# Substitutions in an antibody Fv against a Bacillota RNA-binding protein

An isoleucine sits between a glycine and a glutamate in a loop of the target, offering a hydrophobic side chain in a site rich in charged residues. The target is the RNA-binding protein SAMN04488025_12223 from Bacillota, possibly a single domain of it, and the binder is an antibody Fv. All structures and changes in binding here are computed, not measured at the bench.

Target sequence: MSYEKVKEAKSLLIGTKQTKKAIEQGKVQEVVVAQDADQHVISPVISMCRNRGIAVTYVDSMKELGKACGIEVGAATAAILKE

Starting design: VH: QVQLVQSGAEVKKPGSSVKVSCKASGYNSLYFYISWVRQAPGQGLEYLGIIRIWNGNTNYNEKFKGRVTITADKSTSTAYMELSSLRSEDTAVYYCARAYQEIRGVSKSIDVWGQGTMVTVSS VL: DVVMTQSPLSLPVTLGQPASISCRSSQSLLDGFDFTYLYWFQQRPGQSPRRLIYKVSNRDSGVPDRFSGSGSGTDFTLKISRVEAEDVGVYYCMQNRKNPYTFGQGTKLEIK

The two are predicted to dock like this:
């Protein structure tokens, strides 16, 4: 369920700096966040989403989120972009 | 050792279909994409589409909409490209190529290519 | 479609001399996230394409440092500082910013 949104997404952006930028530009539909990521890394992204009414989905593993994104490393966040 | 191995050369009549296979080995097949690109004799490269192996989700070049079908069998780490209603101008080498999600970008990056499959369409 | 235009299409070069290939896109390949979607591929005679350069200027693993990429926006260049015999082949630029992914026409590099 939680990872399925990433697995089904047509347009993803990975990387917290790029995700914050996309949020500021109004280009993000929702964000998926790995709970085992460093809280210092993910908290600013979560705050930005909540302030703008962007849905946040939590998953338990950076490793599994990276897999779901189609990359060979773990991911702290994955932004699902508006079409 | 990462490899993409394609099915052998095919000779086809106009109006028929061809299905080319692409088997990946040495990968974790759940985390990557297979794209398809063709090259007519003496010509450049033309993108056909892409599939995500583990869920079968596809994206096509609109030029080929309705004629190309890309599928996958994740249990064998194999992708397939089928081109229907063949014409003489479809004569080309058909390549599969691995792609993965760009980090910090939105697209899929093509890196490793198969050996190619020659498809000849002649009367 | 994003049109990728290469120049020259035929490039005869003397061994040991530099070579330069230009690629121009019909649209900017830079997105709003500071990512540029430009790649270079080499296709030696009788072989499959091989990625040389990703993200404008980054050499792929195993690519000699005589290959370099540069450029921005819509104008890009692949340079070979000293051409060797094994560099013979066709070079393609490619963009993946927009669907469909598109390639330049190719530049055939030959030893004269």
């Amino acid at each position: 369920m939680s990872y399925e949104k990433v697995k089904e997404a047509k347009s993803l952006l990975i990387g917290t700096k790029q995700t914050k930028k996309a949020i500021e530009q109004g280009k993000v539909q929702e964000v998926v966040v790995a709970q085992d990521a460093d809280q210092h890394v993910i908290s600013p992204v979560i705050s930005m989403c909540r302030n703008r009414g962007i849905a946040v989905t939590y998953v338990d593993s950076m490793k599994e989120l990276g897999k779901a994104c189609g990359i060979e490393v773990g991911a702290a966040t994955a932004a699902i972009l508006k079409e | 050792q990462v490899q993409l191995v394609q099915s052998g050369a095919e000779v086809k009549k106009p109006g028929s279909s061809v299905k080319v296979s692409c088997k990946a080995s040495g990968y974790n097949s759940l985390y990557f994409y297979i794209s398809w690109v063709r090259q007519a004799p003496g010509q450049g490269l033309e993108y056909l589409g892409i599939i995500r192996i583990w869920n079968g989700n596809t994206n096509y070049n609109e030029k080929f909409k309705g004629r190309v079908t890309i599928t996958a069998d994740k249990s064998t780490s194999t992708a397939y490209m089928e081109l229907s209603s063949l014409r003489s101008e479809d004569t080309a080498v058909y390549y599969c190529a691995r792609a993965y999600q760009e980090i910090r970008g939105v697209s899929k990056s093509i890196d490793v290519w198969g050996q190619g499959t020659m498809v000849t369409v002649s009367s | 479609d994003v049109v990728m235009t290469q120049s020259p299409l035929s490039l005869p070069v003397t061994l040991g001399q530099p070579a330069s290939i230009s690629c121009r896109s019909s649209q900017s390949l830079l997105d709003g996230f500071d990512f540029t979607y430009l790649y270079w591929f080499q296709q030696r005679p009788g072989q499959s394409p091989r990625r040389l350069i990703y993200k404008v200027s980054n050499r792929d693993s195993g690519v000699p440092d005589r290959f370099s990429g540069s450029g921005s926006g819509t104008d890009f260049t692949l340079k070979i500082s000293r051409v060797e015999a094994e560099d013979v082949g066709v070079y393609y630029c490619m963009q993946n910013r927009k669907n469909p992914y598109t390639f330049g026409q190719g530049t055939k590099l030959e030893i004269k």

Numbering runs sequentially along each chain and follows no antibody scheme. In the starting model, heavy CDR-H3 meets that isoleucine, target Ile71, as well as the target strand carrying Leu12 and Leu13. Heavy CDR-H1 and CDR-H2 reach the target helices bearing Lys7 and Lys67, while light CDR-L1 lies against target Lys21, Ala22 and Gln25. Each trial alters the incumbent, meaning the best design so far, and is compared with it.

## Trial 1: heavy Arg52Ile

Heavy Arg52, in CDR-H2, hydrogen-bonds to the backbone of target Lys67 and Ala68. Replacing it with isoleucine is predicted to impair binding severely, so the starting design remains the incumbent. The variant cannot be placed reliably on the target. A likely cause is that isoleucine has neither arginine's reach nor its hydrogen-bond donors.

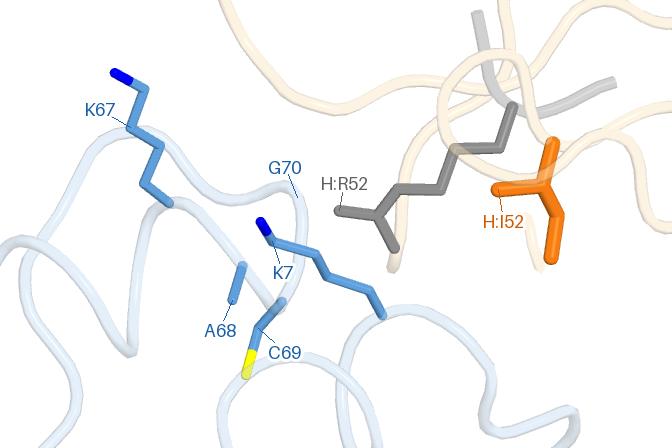
Heavy Arg52Ile, with the old side chain in gray, the new one in orange, and target residues including Lys7, Lys67 and Ala68 in blue. Dashes in these pictures mark polar contacts in a single prediction; the text goes by what most predictions agree on, which may be fewer bonds.

## Trial 2: heavy Ile103Thr

Heavy Ile103, in CDR-H3, rests against target Ile71. With threonine here, the binder is expected to bind far more weakly than the incumbent. No trustworthy complex emerges, but the smaller, more polar threonine plausibly makes a poor partner for a hydrophobic side chain.

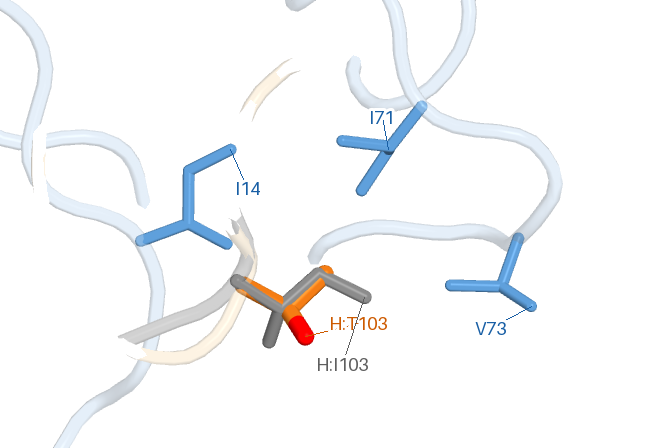
Heavy Ile103Thr beside target Ile14, Ile71 and Val73.

## Trial 3: heavy Asn55Ser

Heavy Asn55, in CDR-H2, hydrogen-bonds to the backbone of target Lys7. The computed effect of serine on binding is favorable, and this variant becomes the incumbent.

Heavy Ser55 sits against target Glu8. Elsewhere, heavy Asn57 gains a hydrogen bond to that glutamate's backbone, and heavy Asn28 meets target Lys67. The shorter side chain may let the surrounding loops settle more snugly, outweighing the lost bond.

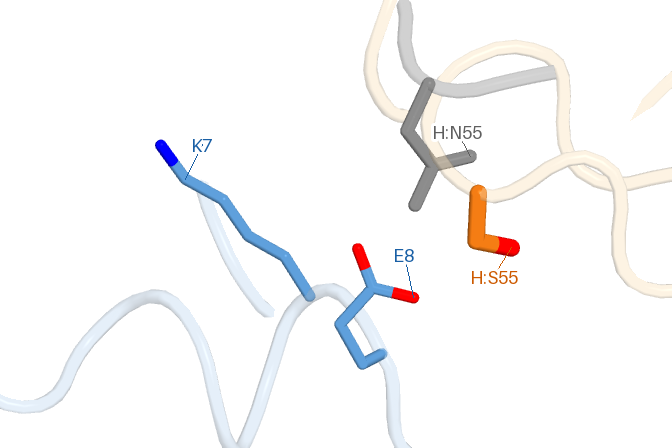
Heavy Asn55Ser beside target Lys7 and Glu8.

## Trial 4: heavy Gly105Gln

Heavy Gly105, in CDR-H3, only grazes target Leu12 and Leu13. With glutamine in place, the target is predicted to be engaged far worse than by the incumbent. The binding geometry is uncertain. The loop may need a backbone shape that glycine allows, or may lack room for glutamine.

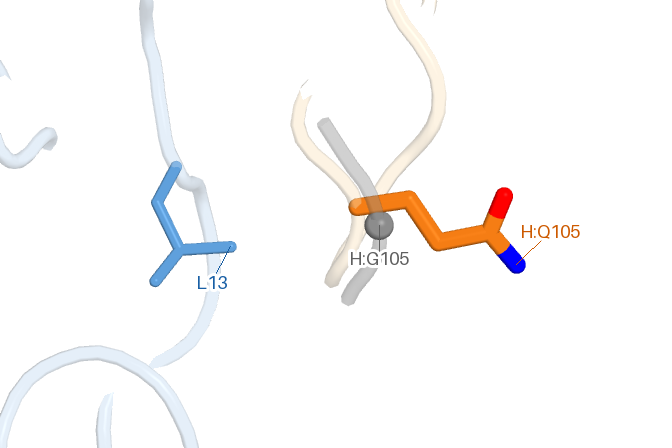
Heavy Gly105Gln beside target Leu13.

## Trial 5: heavy Asn57Asp + heavy Val106Ser

Heavy Asn57, in CDR-H2, bonds to the backbone of target Glu8 and leans on target Lys10. Heavy Val106, in CDR-H3, brushes target Leu12, Leu13 and Leu81. With aspartate and serine in their places, the modelled grip is much looser than before.

No dependable structure results. Aspartate cannot donate the amide's hydrogen bond, and serine suits leucines poorly, so either substitution could be responsible.

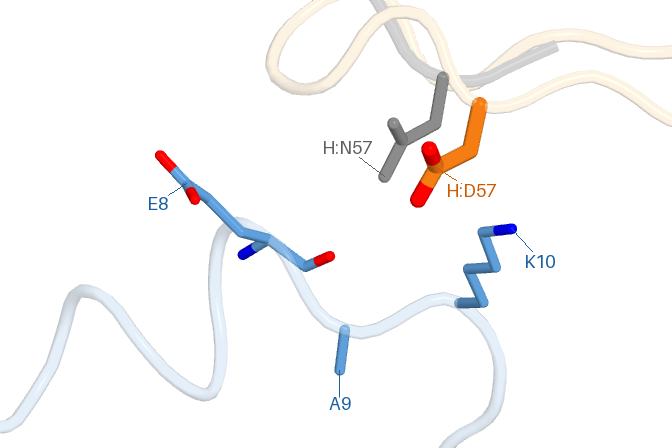
Heavy Asn57Asp beside target Glu8, Ala9 and Lys10.

## Trial 6: heavy Trp54Glu

Heavy Trp54, in CDR-H2, lies against target Lys7. Glutamate here is predicted to weaken binding greatly, and the complex is left ill-defined. Although glutamate could in principle pair with the lysine, it probably sacrifices a broad packing surface while bringing negative charge near target Glu4 and Glu8.

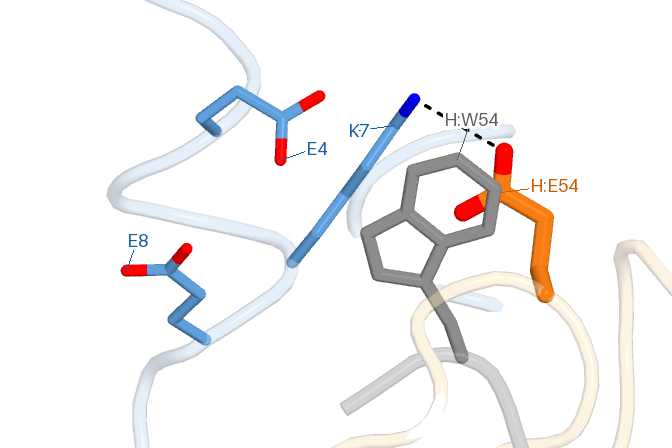
Heavy Trp54Glu beside target Glu4, Lys7 and Glu8.

## Trial 7: heavy Asn28Asp

Heavy Asn28, in CDR-H1, contacts target Lys67. The aspartate variant is computed to bind more weakly than the incumbent. Heavy Asp28 keeps no consistent contact, although the backbone of light Phe33 gains a hydrogen bond to target Gln18. Losing the lysine contact may explain the decline, and a nearby opposite charge evidently does not guarantee a salt bridge.

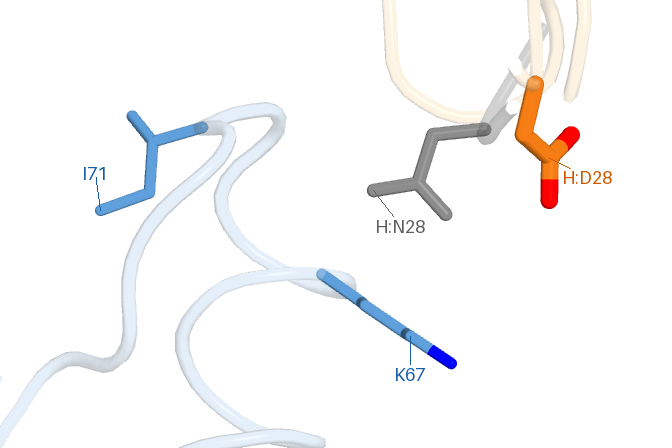
Heavy Asn28Asp with target Lys67 and Ile71.

## Trial 8: heavy Arg104Gln + light Phe33Gly

Heavy Arg104, in CDR-H3, bonds backbone to backbone with target Ile14 and rests on target Gln18. Light Phe33, in CDR-L1, covers target Leu13, Lys21 and Ala22. The predicted effect of substituting glutamine and glycine is strongly unfavorable.

The new contacts cannot be read with confidence. Removing the ring presumably costs hydrophobic packing, but the trial does not separate the two substitutions.

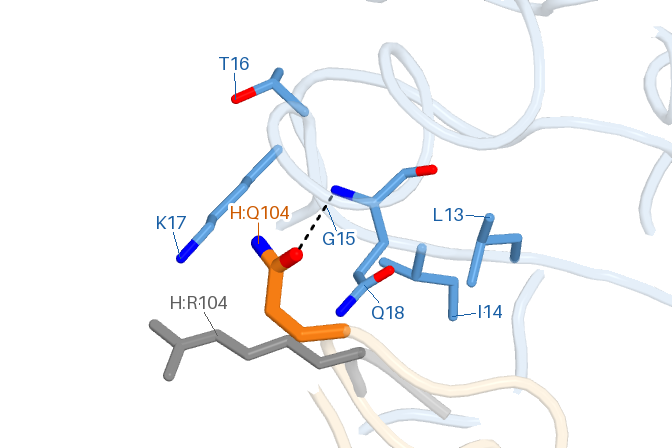
Heavy Arg104Gln beside the target stretch from Leu13 to Gln18.

## Trial 9: heavy Ile103Tyr

Heavy Ile103 still packs against target Ile71. With tyrosine in place, modelled engagement of the target is worse than the incumbent's. The ring contacts target Ile14 and Gly15 instead. Together with the threonine result, this suggests that reaching target Ile71 takes a hydrophobic side chain of suitable size and shape.

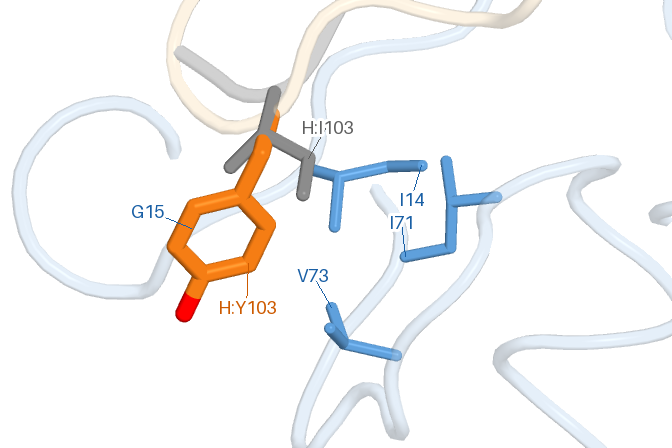
Heavy Ile103Tyr among target Ile14, Gly15, Ile71 and Val73.

## Trial 10: heavy Asn28Thr + heavy Arg104Asp

Heavy Asn28 touches target Lys67, while heavy Arg104 meets target Gln18 and the backbone of target Ile14. Changed to threonine and aspartate, they give a predicted grip far looser than before. No reliable arrangement is found. Shortening the arginine and reversing its charge might unsettle CDR-H3, though the threonine could also contribute.

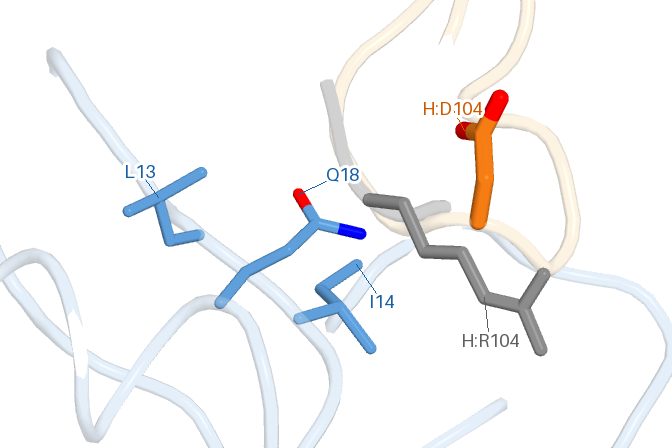
Heavy Arg104Asp beside target Leu13, Ile14 and Gln18.

## Trial 11: heavy Gln101Val + heavy Arg104Thr

Heavy Gln101, in CDR-H3, hydrogen-bonds to the backbone of target Leu12, nestles against target Leu12, Ile14 and Ile71, and pairs its own backbone with target Gly70. Heavy Arg104 holds target Ile14 and Gln18. Valine and threonine at these positions are expected to impair binding badly.

The variant's placement is unclear. Valine lacks glutamine's amide, and two beta-branched residues may distort the loop, but neither substitution can be singled out.

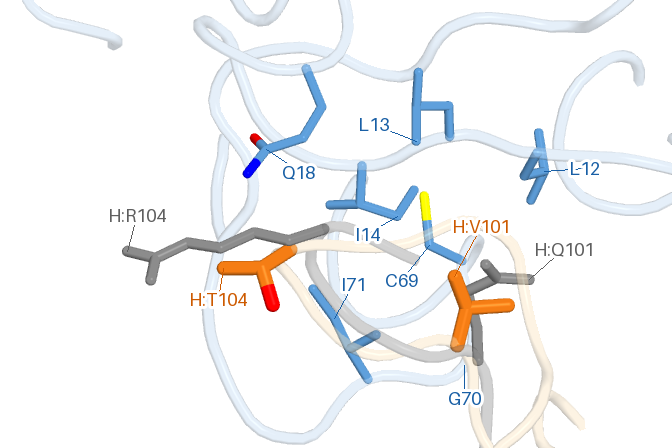
Heavy Gln101Val + heavy Arg104Thr near target Leu12, Ile14, Gln18, Gly70 and Ile71.

## Trial 12: heavy Ser55Arg

Heavy Ser55 sits against target Glu8. With arginine there, the binder is predicted to bind much more weakly than the incumbent, and no convincing complex forms. Since serine also outperforms asparagine, small size seems to matter more here than a complementary charge.

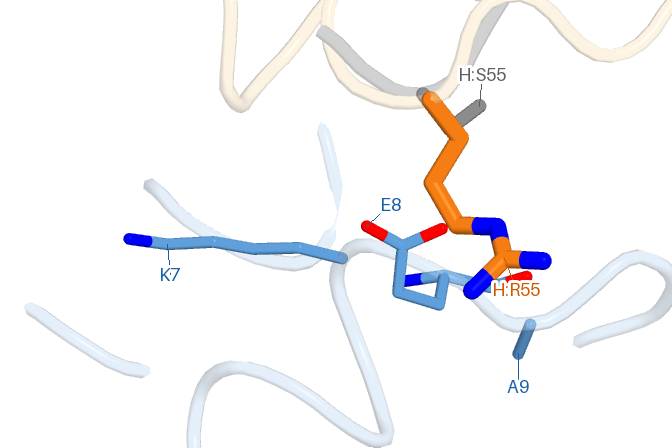
Heavy Ser55Arg, overlaid on the earlier design's pose, with target Lys7, Glu8 and Ala9.

## Trial 13: light Phe33Pro

Light Phe33 spans target Leu13, Lys21 and Ala22. Proline's computed effect on binding is highly unfavorable, and the resulting contacts are uncertain. Proline both removes the aromatic surface and constrains the backbone. Loss of the ring would also fit the earlier variant with glycine here.

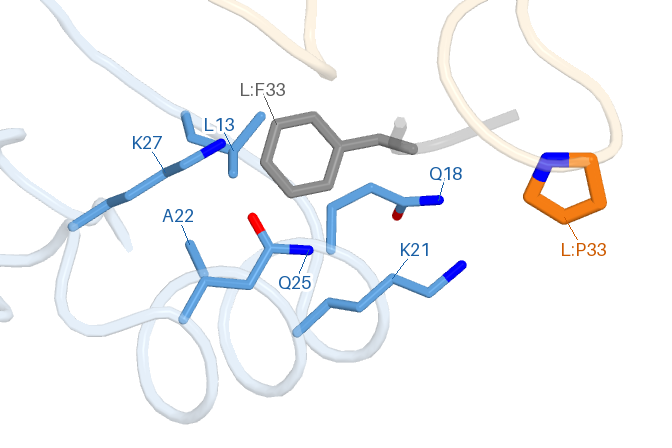
Light Phe33Pro, overlaid on the earlier design's pose, with target Leu13, Lys21, Ala22 and their neighbors.

## Trial 14: heavy Trp54Tyr + heavy Ser55His

Heavy Trp54 and Ser55 lie against target Lys7 and Glu8, respectively. With tyrosine and histidine in place, predicted engagement is worse than the incumbent's.

Both new rings contact target Lys7, and the histidine hydrogen-bonds to its backbone, while heavy Asn57 loses its bond to target Glu8. This resembles the arrangement with heavy Asn55, so bulk at that position is a plausible cause, though it is not isolated here.

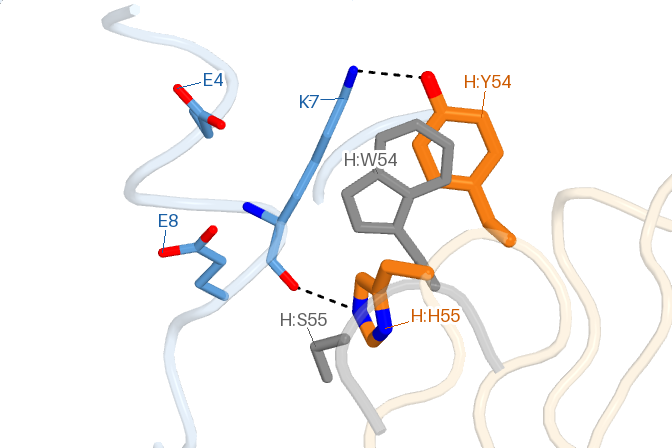
Heavy Trp54Tyr + heavy Ser55His beside target Glu4, Lys7 and Glu8.

## Trial 15: heavy Lys108Trp

Heavy Lys108, in CDR-H3, makes only glancing contact with target Lys10. The tryptophan variant's modelled grip is far looser than before. It yields no reliable structure, and the faint original contact does not explain so large a loss.

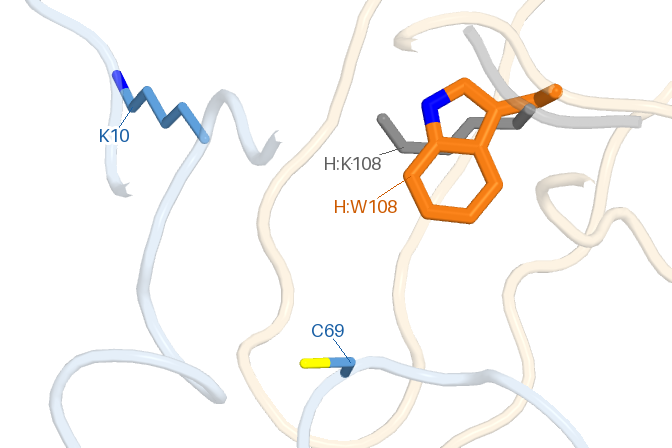
Heavy Lys108Trp, overlaid on the earlier design's pose, with target Lys10 and Cys69.

## Trial 16: heavy Tyr100Lys

Heavy Tyr100, in CDR-H3, scarcely reaches target Gly70. Lysine here is predicted to improve binding, and it joins heavy Ser55 in the new incumbent.

Heavy Lys100 lies along target Glu72 and forms a salt bridge with it. The gain probably comes from giving this glutamate a second positive partner alongside heavy Arg98.

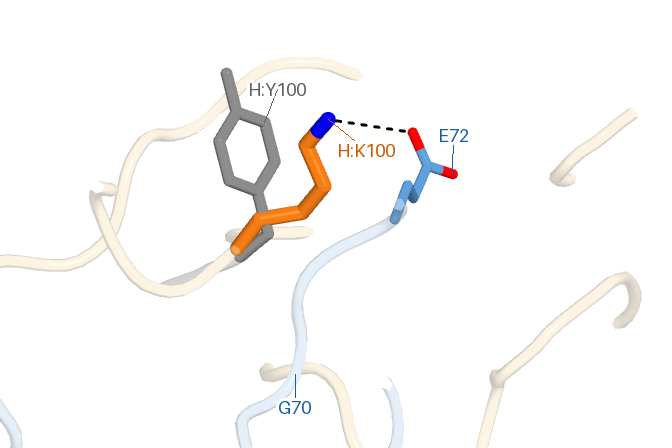
Heavy Tyr100Lys beside target Gly70 and Glu72.

## Trial 17: heavy Trp54Tyr + light Gly32Ser

Heavy Trp54 rests on target Lys7, and light Gly32, in CDR-L1, skims target Lys21 and Gln25. With tyrosine and serine, the binder is computed to bind more strongly than the incumbent, and both substitutions are kept.

Heavy Tyr54 retains the lysine contact and adds packing and a hydrogen bond with target Glu4. Light Ser32 bonds to target Gln25 through its backbone, and to target Gln25 and Lys27 through its side chain. Heavy Phe32 now meets target Ile71, light Phe33 trades target Gln18 for Lys27, and heavy Ser55 stops packing against target Glu8. Either new hydroxyl may drive the gain, since neither substitution is tested alone.

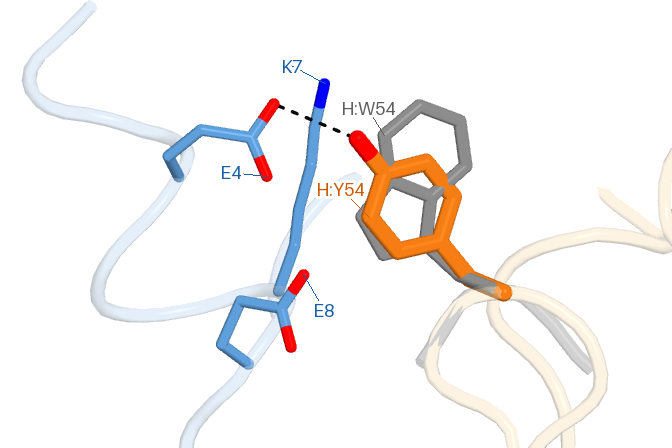
Heavy Trp54Tyr beside target Glu4, Lys7 and Glu8.

## Heavy Trp54Tyr + heavy Asn55Ser + heavy Tyr100Lys + light Gly32Ser

The best design of the series carries these four substitutions. It is predicted to bind far better than the starting design, with moderate confidence in the modelled interface.

Final design: VH: QVQLVQSGAEVKKPGSSVKVSCKASGYNSLYFYISWVRQAPGQGLEYLGIIRIYSGNTNYNEKFKGRVTITADKSTSTAYMELSSLRSEDTAVYYCARAKQEIRGVSKSIDVWGQGTMVTVSS VL: DVVMTQSPLSLPVTLGQPASISCRSSQSLLDSFDFTYLYWFQQRPGQSPRRLIYKVSNRDSGVPDRFSGSGSGTDFTLKISRVEAEDVGVYYCMQNRKNPYTFGQGTKLEIK

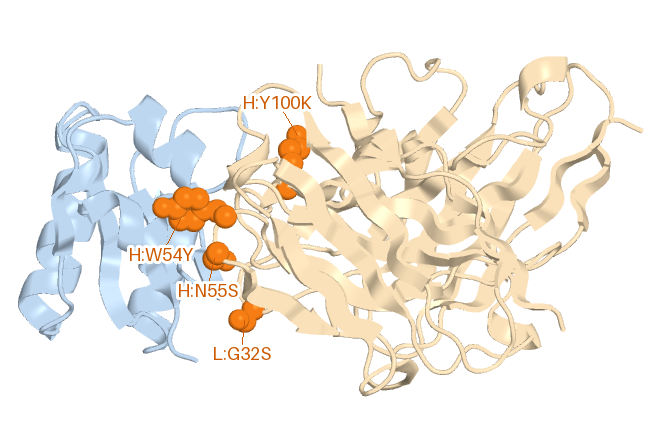
The whole final complex, with the target in pale blue, the binder in pale orange, and side chains that differ from the start as orange spheres.

## What this target wants from a binder

In heavy CDR-H3, the predictions favor a medium-sized hydrophobic side chain, heavy Ile103, against target Ile71, and positive charge, heavy Arg98 and Lys100, at target Glu72. The favored designs also keep heavy Gln101 and Arg104 bonded to the target backbone and heavy Val106 near target Leu13, although these three are changed only in paired substitutions.

In the other heavy loops, the predictions favor a long hydrogen-bond donor at position 52, an aromatic ring at 54 against target Lys7, a small residue at 55, and neutral amides at 28 and, less certainly, 57. On the light chain they favor Phe33 over target Leu13 and Ala22. The hydroxyl-bearing heavy Tyr54 and light Ser32 are supported as a pair.

The predictions argue against acids at heavy 28 and 54, bulk at heavy 55, threonine or tyrosine at heavy 103, and removing the ring of light Phe33. They also favor keeping heavy Gly105 and Lys108: a residue that hardly contacts the target is not necessarily free to change.